The problem at this site is one of mixed chemistry. The target, prefoldin subunit beta from Archaea, presents a helical face where aliphatic side chains sit among threonine and acidic residues. Beside it runs a strand whose exposed backbone invites pairing, and whose side chains are by turns aromatic, basic, polar and aliphatic. A binder has to cover the greasy patches without leaving charges or backbone groups unsatisfied. Prefoldin is a chaperone that holds unfolded proteins and passes them on for folding.

All structures and binding outcomes below are computed predictions, not laboratory measurements.

Target, prefoldin subunit beta: MVDQQKFQMMIQELQMVAQQTAALRNQESELESTIELVTRQDDEMGIFRQSGAILAEVADRESLLVELKSTKDKISQALSQLSSRENELRQGYEKLAKEFEGK

Starting binder, a 76-residue minibinder: MISLSDFDKVRIVEFRDGDKVAFAFVGPNQFAIARPPKRPHMPLSPFEFNSEEEAKKYLRENGYEENEKGDWVKVV

Co-folded model of the target and the binder:
Amino acid sequence: MVDQQKFQMMIQELQMVAQQTAALRNQESELESTIELVTRQDDEMGIFRQSGAILAEVADRESLLVELKSTKDKISQALSQLSSRENELRQGYEKLAKEFEGK
Amino acid sequence: MISLSDFDKVRIVEFRDGDKVAFAFVGPNQFAIARPPKRPHMPLSPFEFNSEEEAKKYLRENGYEENEKGDWVKVV
């Protein structure tokens, strides 16, 4: 007999993976836009970031771009891992569902 | 040049400017919109307003609407 608690835990994990994926995709999209804006901002123009109650000018754009790209790479890696986990859960769910039907 | 139109979503942020309080637009990743330079070689200042109402009016005039989270989102 298929473990009903295991079945429900798989559904809950699929829901969590979907929520995490959506949040990370939004963050990745925002980082891509920010990197593009920083890259094309004229060297004579300022870039400012909020730091608490102040707006501080970015002094080193190249260091900022390295940081932003590194963060984006980490998010892309997390998205790839979530995609693999989602596939595993879907395959496991389908296997359990067929066992219910076959019995 | 980075401008308001480059941001699909902004927040209105209160900040200190010496003894005064001002308001600016901040996009994703805490980036603020810079004003165009007044003259070549002058340092840039953040694009700022003296009151929150003025900042909101500017956003509405430029096609933004406040959502339920307090973010200002560009209306197509």
């Amino acid at each position: 007999m298929v473990d009903q608690q295991k079945f429900q835990m798989m559904i809950q994990e699929l829901q969590m993976v979907a929520q995490q994926t959506a949040a990370l995709r939004n963050q990745e999209s925002e980082l891509e836009s920010t990197i593009e804006l920083v890259t094309r901002q004229d060297d004579e123009m300022g870039i400012f970031r909020q730091s608490g109650a102040i707006l501080a000018e970015v002094a080193d754009r190249e260091s900022l771009l390295v940081e932003l790209k590194s963060t984006k790479d980490k998010i892309s890696q997390a998205l790839s891992q979530l995609s693999s986990r989602e596939n595993e859960l879907r395959q496991g769910y389908e296997k359990l569902a067929k066992e219910f039907e076959g019995k | 040049m980075i401008s308001l139109s480059d941001f699909d979503k902004v927040r209105i942020v209160e900040f200190r400017d010496g003894d005064k309080v001002a308001f600016a637009f901040v996009g994703p990743n805490q980036f603020a919109i810079a004003r165009p330079p007044k003259r070549p070689h002058m340092p840039l200042s953040p694009f700022e307003f003296n009151s929150e109402e003025e900042a909101k009016k500017y956003l509405r005039e430029n096609g933004y609407e406040e959502n339920e989270k307090g973010d200002w989102v560009k209306v197509v």

On the target, Glu30, Leu31, Thr34, Leu37 and Val38 line the helical face, while Phe48, Arg49, Gln50, Ile54 and Leu55 lie in strands. Loop residues Gln41, Glu44 and Met45 border the site. The starting binder pairs its backbone with the target's strand residues through Gln30 and Ala32, and with the loop residue Ala53 through Arg16. Its Phe31 reaches into the aliphatic region, and its N-terminal loop lies near Leu37. This design is the first reference.

## Trial 1: D6L and V26T

The mutant combines D6L, in a loop, with V26T, on the second strand. The pair is predicted to be damaging, and the mutant ranks worse than the reference. In the reference, binder Asp6 rests against target Leu37 and forms a salt bridge with Arg40; Val26 only grazes Gln50 and Leu55. The mutant's binding arrangement is too uncertain to read new contacts. Leucine cannot replace the charge of Asp6, which may contribute, but the two mutations are not separated. The reference stays.

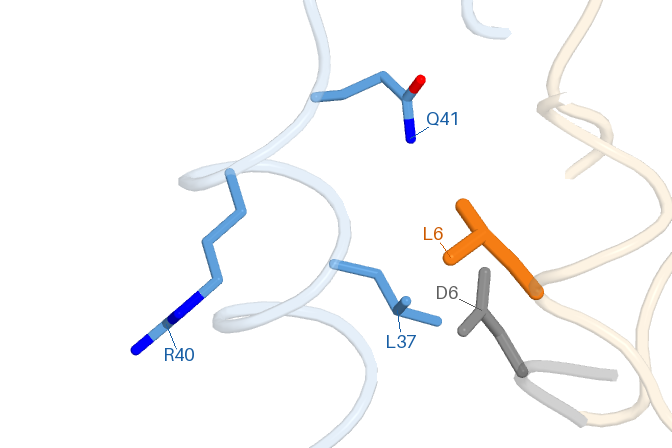
D6L beside target Leu37, Arg40 and Gln41, with the old side chain gray, the new one orange and the target's residues blue. Only one of the repeated predictions is pictured each time, with dashes for its possible hydrogen bonds; the text follows the consensus of the predictions, so the two can differ.

## Trial 2: F31L

F31L changes a third-strand residue. The mutation is predicted to be advantageous, and the mutant ranks better. Phe31 touches target Thr34, Val38, Ile47, Arg49 and Leu64; Leu31 keeps only Val38 among these, and binder Ile2 loses its contact with Leu37. The contacts therefore do not explain the gain. Perhaps a smaller aliphatic side chain is simply easier to accommodate here. The new reference carries F31L.

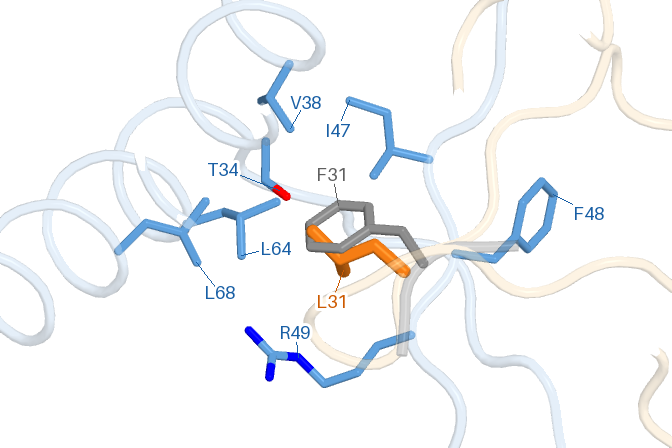
F31L with target residues Thr34, Val38, Ile47, Phe48, Arg49, Leu64 and Leu68.

## Trial 3: P28D

P28D places an acid on the second strand. The mutation is predicted to be strongly damaging; the mutant ranks far worse. Pro28 lies against target Glu30 in the reference, whereas the position of Asp28 cannot be assigned with confidence. A negative charge near an acidic residue is probably unwelcome. The reference remains the F31L design.

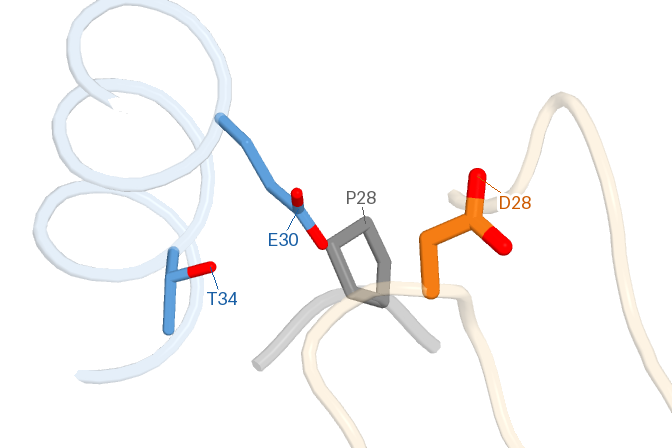
P28D with target residues Glu30 and Thr34.

## Trial 4: F15M and P28L

Here F15M, on the first strand, joins P28L, on the second. Together they are predicted to be strongly damaging, ranking far worse than the reference. Phe15 normally covers target Leu55, and Pro28 lies against Glu30; neither replacement has a dependable modelled placement. Leu28 carries no charge, so repulsion from Glu30 cannot account for this result. Which mutation does the harm remains open, and the reference is unchanged.

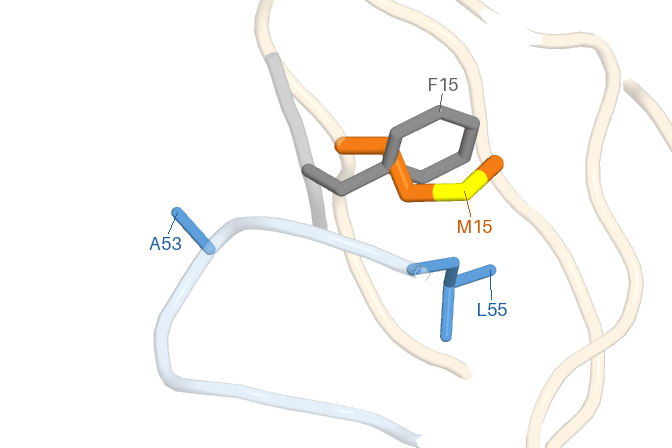
F15M, laid onto the earlier design's pose, with target residues Ala53 and Leu55.

## Trial 5: M1I and F7Y

M1I and F7Y both alter the N-terminal loop. The mutant ranks worse, so the combination is predicted to be damaging. Met1 makes slight contact with target Met45, and Ile1 makes similarly slight contact with Gln41 and Met45. Residue 7 stays against Leu37 as either Phe or Tyr. Elsewhere, binder Leu31 gains contact with Thr34, while Arg11 loses a hydrogen bond to Gln50. That loss may matter, but it cannot be assigned to either mutation. Neither is carried forward.

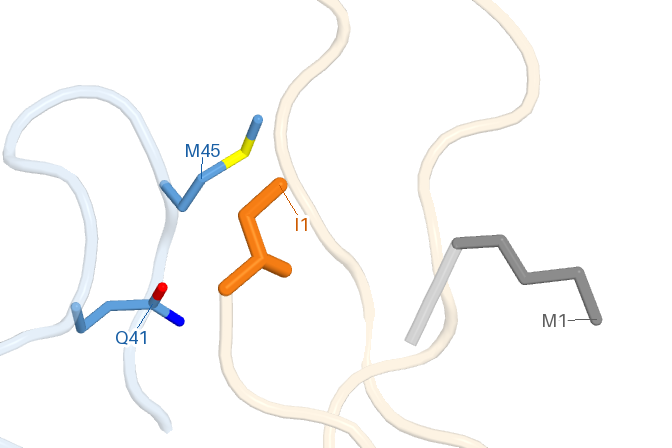
M1I, with the old binder laid onto the new pose, beside target residues Gln41 and Met45.

## Trial 6: L31Y

L31Y puts an aromatic ring back at position 31, now with a hydroxyl group. It is predicted to be strongly damaging, and the mutant ranks far worse. Leu31 rests against target Val38; no reliable contacts can be assigned to Tyr31. Alongside the Phe-to-Leu result, this suggests that a compact aliphatic side chain suits the position better than a large aromatic one. Leu31 stays in the reference.

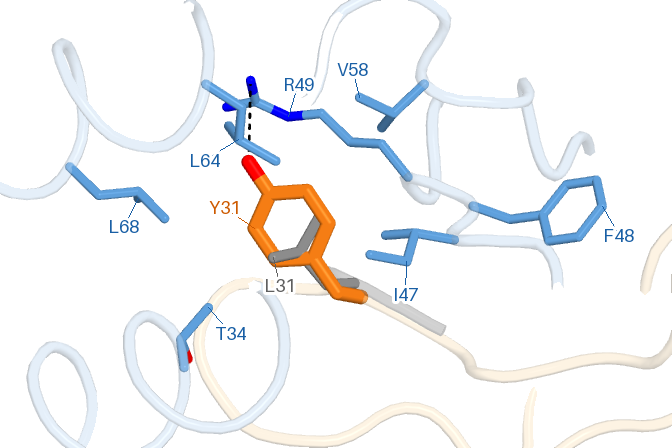
L31Y with target residues Thr34, Ile47, Phe48, Arg49, Val58, Leu64 and Leu68.

## Trial 7: R16P

R16P introduces proline into the first strand. The mutant ranks far worse, a strongly damaging prediction. In the reference, the backbone of Arg16 hydrogen-bonds with the backbone of target Ala53. The mutant offers no trustworthy view of that connection. Proline lacks the backbone hydrogen that other residues carry, so a disturbed strand contact is a likely cause. Arg16 remains.

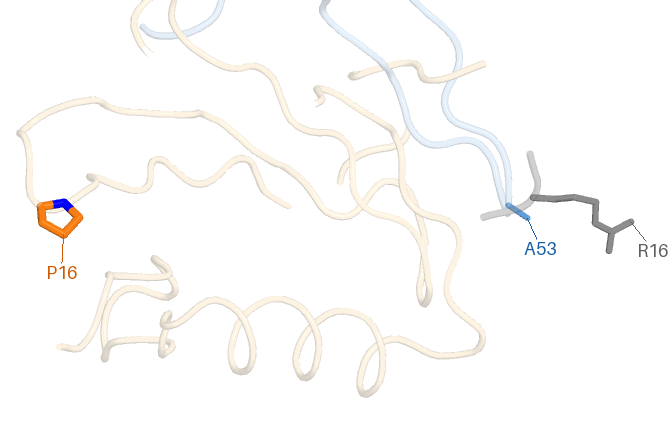
R16P, laid onto the earlier design's pose, with target residue Ala53.

## Trial 8: R16K and P28M

This mutant pairs R16K with P28M. Their combination is predicted to be strongly damaging, and it ranks far worse than the reference. Before the change, Arg16 makes its backbone link to target Ala53 and Pro28 lies against Glu30; afterward, neither contact can be placed securely. Lysine keeps the positive charge and methionine is uncharged, so a simple charge argument does not explain the drop. The two effects cannot be divided, and the reference holds.

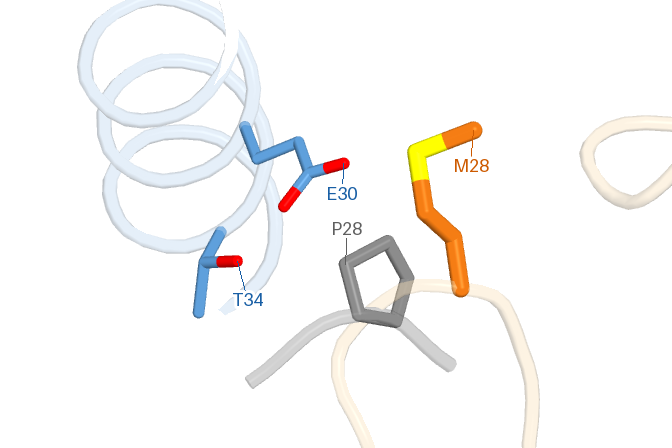
P28M with target residues Glu30 and Thr34.

## Trial 9: A32V

A32V enlarges a third-strand side chain. It is predicted to be advantageous, with the mutant ranking better. The backbone pairing with target Phe48 persists. Ala32 already touches Phe48, and Val32 extends that contact to Arg49 and Leu55; binder Ile2 also regains Leu37. The larger nonpolar side chain probably covers this surface more fully. A32V joins F31L in the new reference.

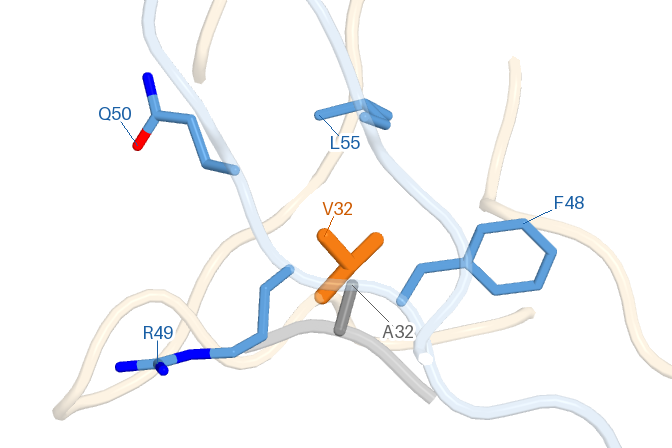
A32V with target residues Phe48, Arg49, Gln50 and Leu55.

## Trial 10: P37F

P37F replaces a loop proline with a large aromatic residue. The prediction is strongly damaging: the mutant ranks far worse. Pro37 has only a marginal contact with target Met45, and Phe37 has no firmly predicted place at the interface. So little contact in the reference cannot explain so large a loss. Pro37 is retained.

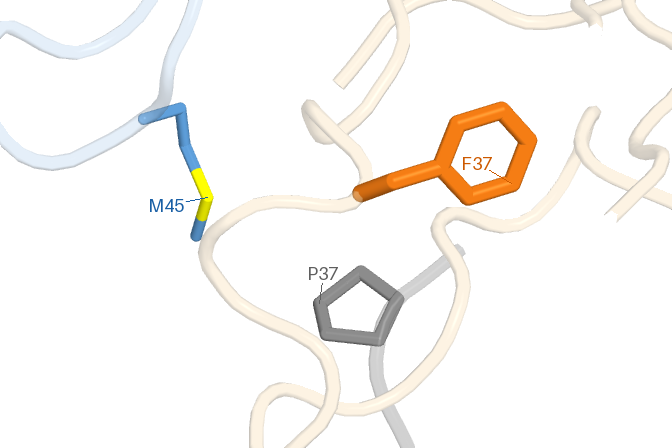
P37F, laid onto the earlier design's pose, with target residue Met45.

## Trial 11: S45R and F47Y

S45R and F47Y fall in the same binder loop. The pair is predicted to be advantageous, and the mutant ranks better. Neither residue has a steady contact with the target before or after mutation, so the interface offers no direct explanation. Nor can the benefit be divided between the new positive charge and the new hydroxyl group. Both mutations enter the reference, alongside F31L and A32V.

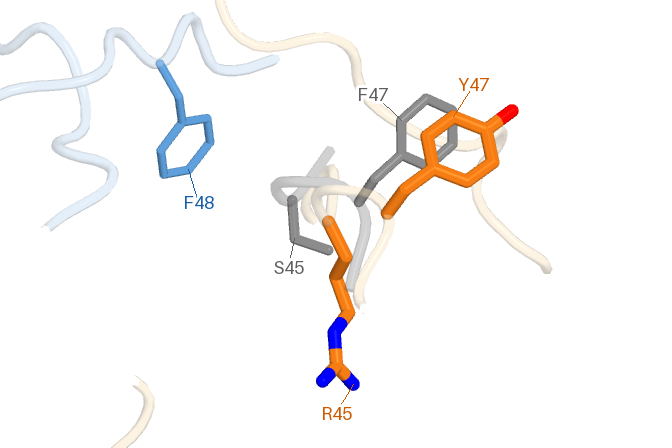
S45R and F47Y with target residue Phe48.

## Trial 12: V26I

V26I lengthens an aliphatic side chain on the second strand. The mutant ranks worse, and the mutation is predicted to be damaging. Val26 brushes target Gln50, while Ile26 makes a fuller contact with it. More contact does not bring a better prediction here; the added bulk may carry a cost that the contacts do not show. Val26 stays.

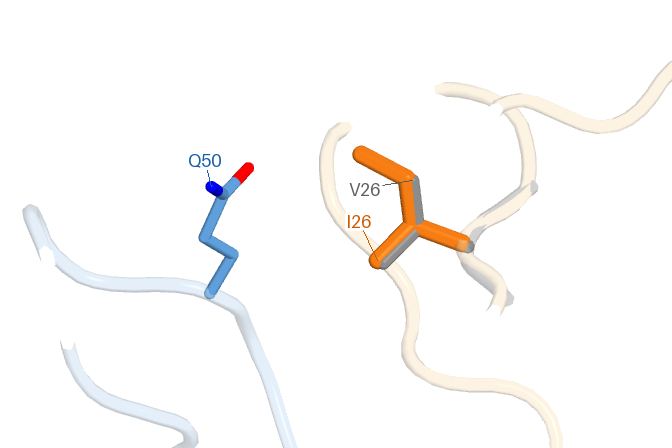
V26I with target residue Gln50.

## Trial 13: F15W and L44Q

F15W, on the first strand, accompanies L44Q, in a loop. The combination is predicted to be advantageous and ranks better. Trp15 maintains the contact that Phe15 has with target Leu55. Gln44 stays against Met45, as Leu44 does, and adds a hydrogen bond to Gln41. Binder Leu31 also reaches Thr34, and Pro46 reaches Phe48. The polar side chain at 44 plausibly helps, but its share cannot be separated from that of Trp15. Both mutations join the reference.

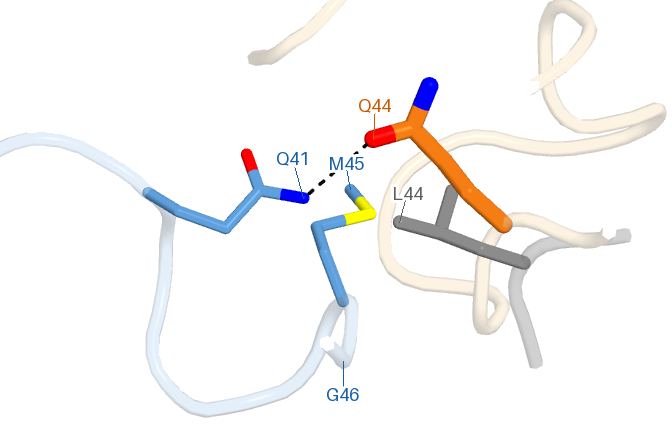
L44Q with target residues Gln41, Met45 and Gly46.

## Trial 14: D6H and A24K

D6H changes the N-terminal loop and A24K the second strand. Together they are predicted to be strongly damaging, and the mutant ranks far worse. Asp6 lies against target Leu37, while Ala24 makes only a faint contact with Leu55. Neither replacement can be located with confidence. Losing the acid near Arg40 may hurt, although the current reference shows no salt bridge there, and A24K clouds the comparison. Asp6 and Ala24 remain.

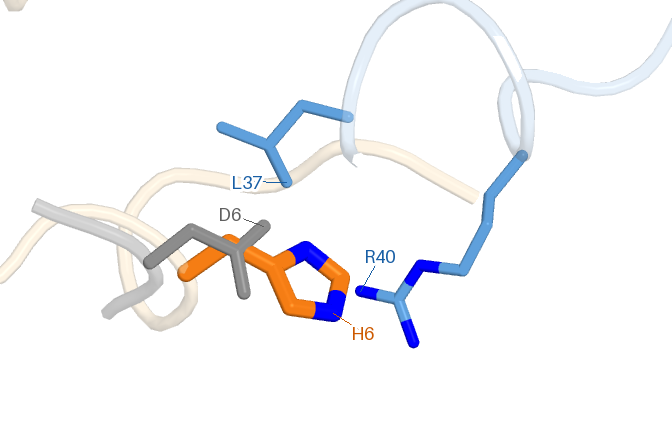
D6H with target residues Leu37 and Arg40.

## Trial 15: E14Y and Q44H

The mutant carries E14Y on the first strand and Q44H in a loop. It ranks far worse, so the pair is predicted to be strongly damaging. The binder shifts on the target. Glu14 gives up a faint contact with Ala53, and residue 44 loses both its hydrogen bond to Gln41 and its contact with Met45. Ile2's backbone bond to Gln41, Lys9's salt bridge with Glu30 and Arg16's backbone link to Ala53 also disappear. Ala34 gains a backbone bond with Gly46 and contact with Phe48, which seems poor compensation. The mutations' separate effects are unknown; the reference is unchanged.

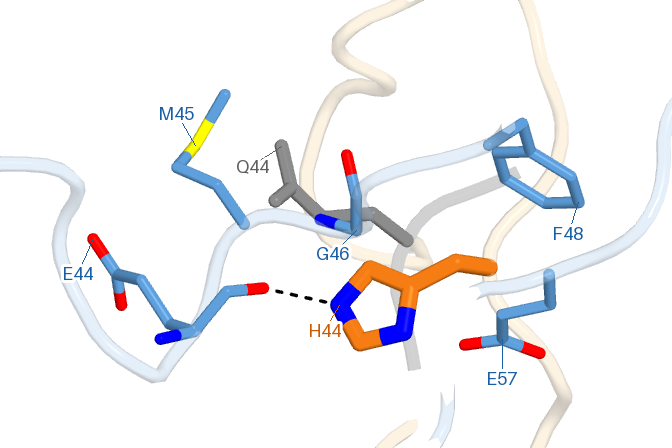
Q44H, with the old binder laid onto the new pose, beside target residues Glu44, Met45, Gly46, Phe48 and Glu57.

## Trial 16: P43G

P43G removes a loop side chain. It is predicted to be tolerated, and the mutant ranks about level with the reference. Pro43 skims target Glu44 and Met45; Gly43 retains only a slight touch on Met45. The small change in an already weak contact is consistent with the neutral result. The reference keeps Pro43.

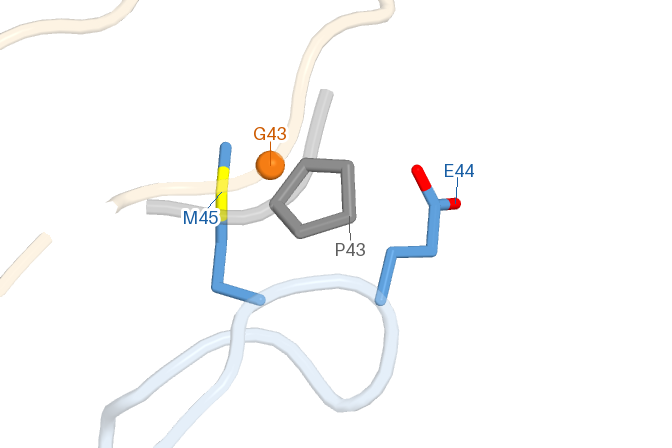
P43G with target residues Glu44 and Met45.

## The best design

The overall best is the reference carrying F15W, F31L, A32V, L44Q, S45R and F47Y. It ranks far better than the starting binder, and its predicted interface is confident.

Final binder: MISLSDFDKVRIVEWRDGDKVAFAFVGPNQLVIARPPKRPHMPQRPYEFNSEEEAKKYLRENGYEENEKGDWVKVV

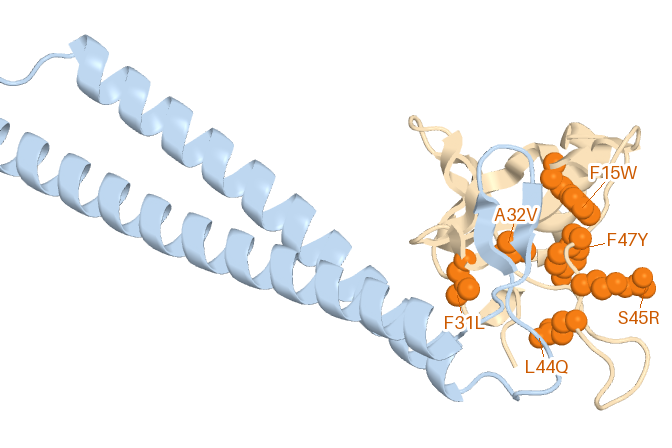
The whole final complex, with the target pale blue, the binder pale orange and the side chains that differ from the start shown as orange spheres.

## What this target wants from a binder

The predictions favor a nonpolar center framed by polar contacts. At binder position 31, compact, aliphatic Leu ranks above both Phe and Tyr; in the final design it meets target Thr34 and Leu37. At 32, Val improves on Ala, covering Phe48, Arg49 and Leu55 while preserving the strand pairing. Position 26 favors Val over the bulkier Ile. Thr is less clear there because it was tested with D6L.

An aromatic residue at 15 suits the contact with Leu55, though the evidence for Trp and against Met comes from paired mutations. Gln at 44 can join Gln41 while touching Met45, but its benefit is also entangled with a partner's. The gain from Arg45 and Tyr47 is shared and has no visible cause at the interface.

Pro28 deserves protection: Asp fails there alone, and Leu and Met fail in combinations. Proline should be avoided at 16, where the backbone meets Ala53. Keeping Asp6 is prudent, since both replacements tested there accompany losses, but neither was tested alone. Large Phe is disfavored at 37, whereas 43 tolerates Gly.

The final model also relies on Lys9 for a salt bridge with Glu30, and on Asn29 and Gln30 for hydrogen bonds around Glu30, Thr34, Arg49 and Gln50. No mutation tests these three residues, so keeping them is a cautious choice rather than a demonstrated requirement.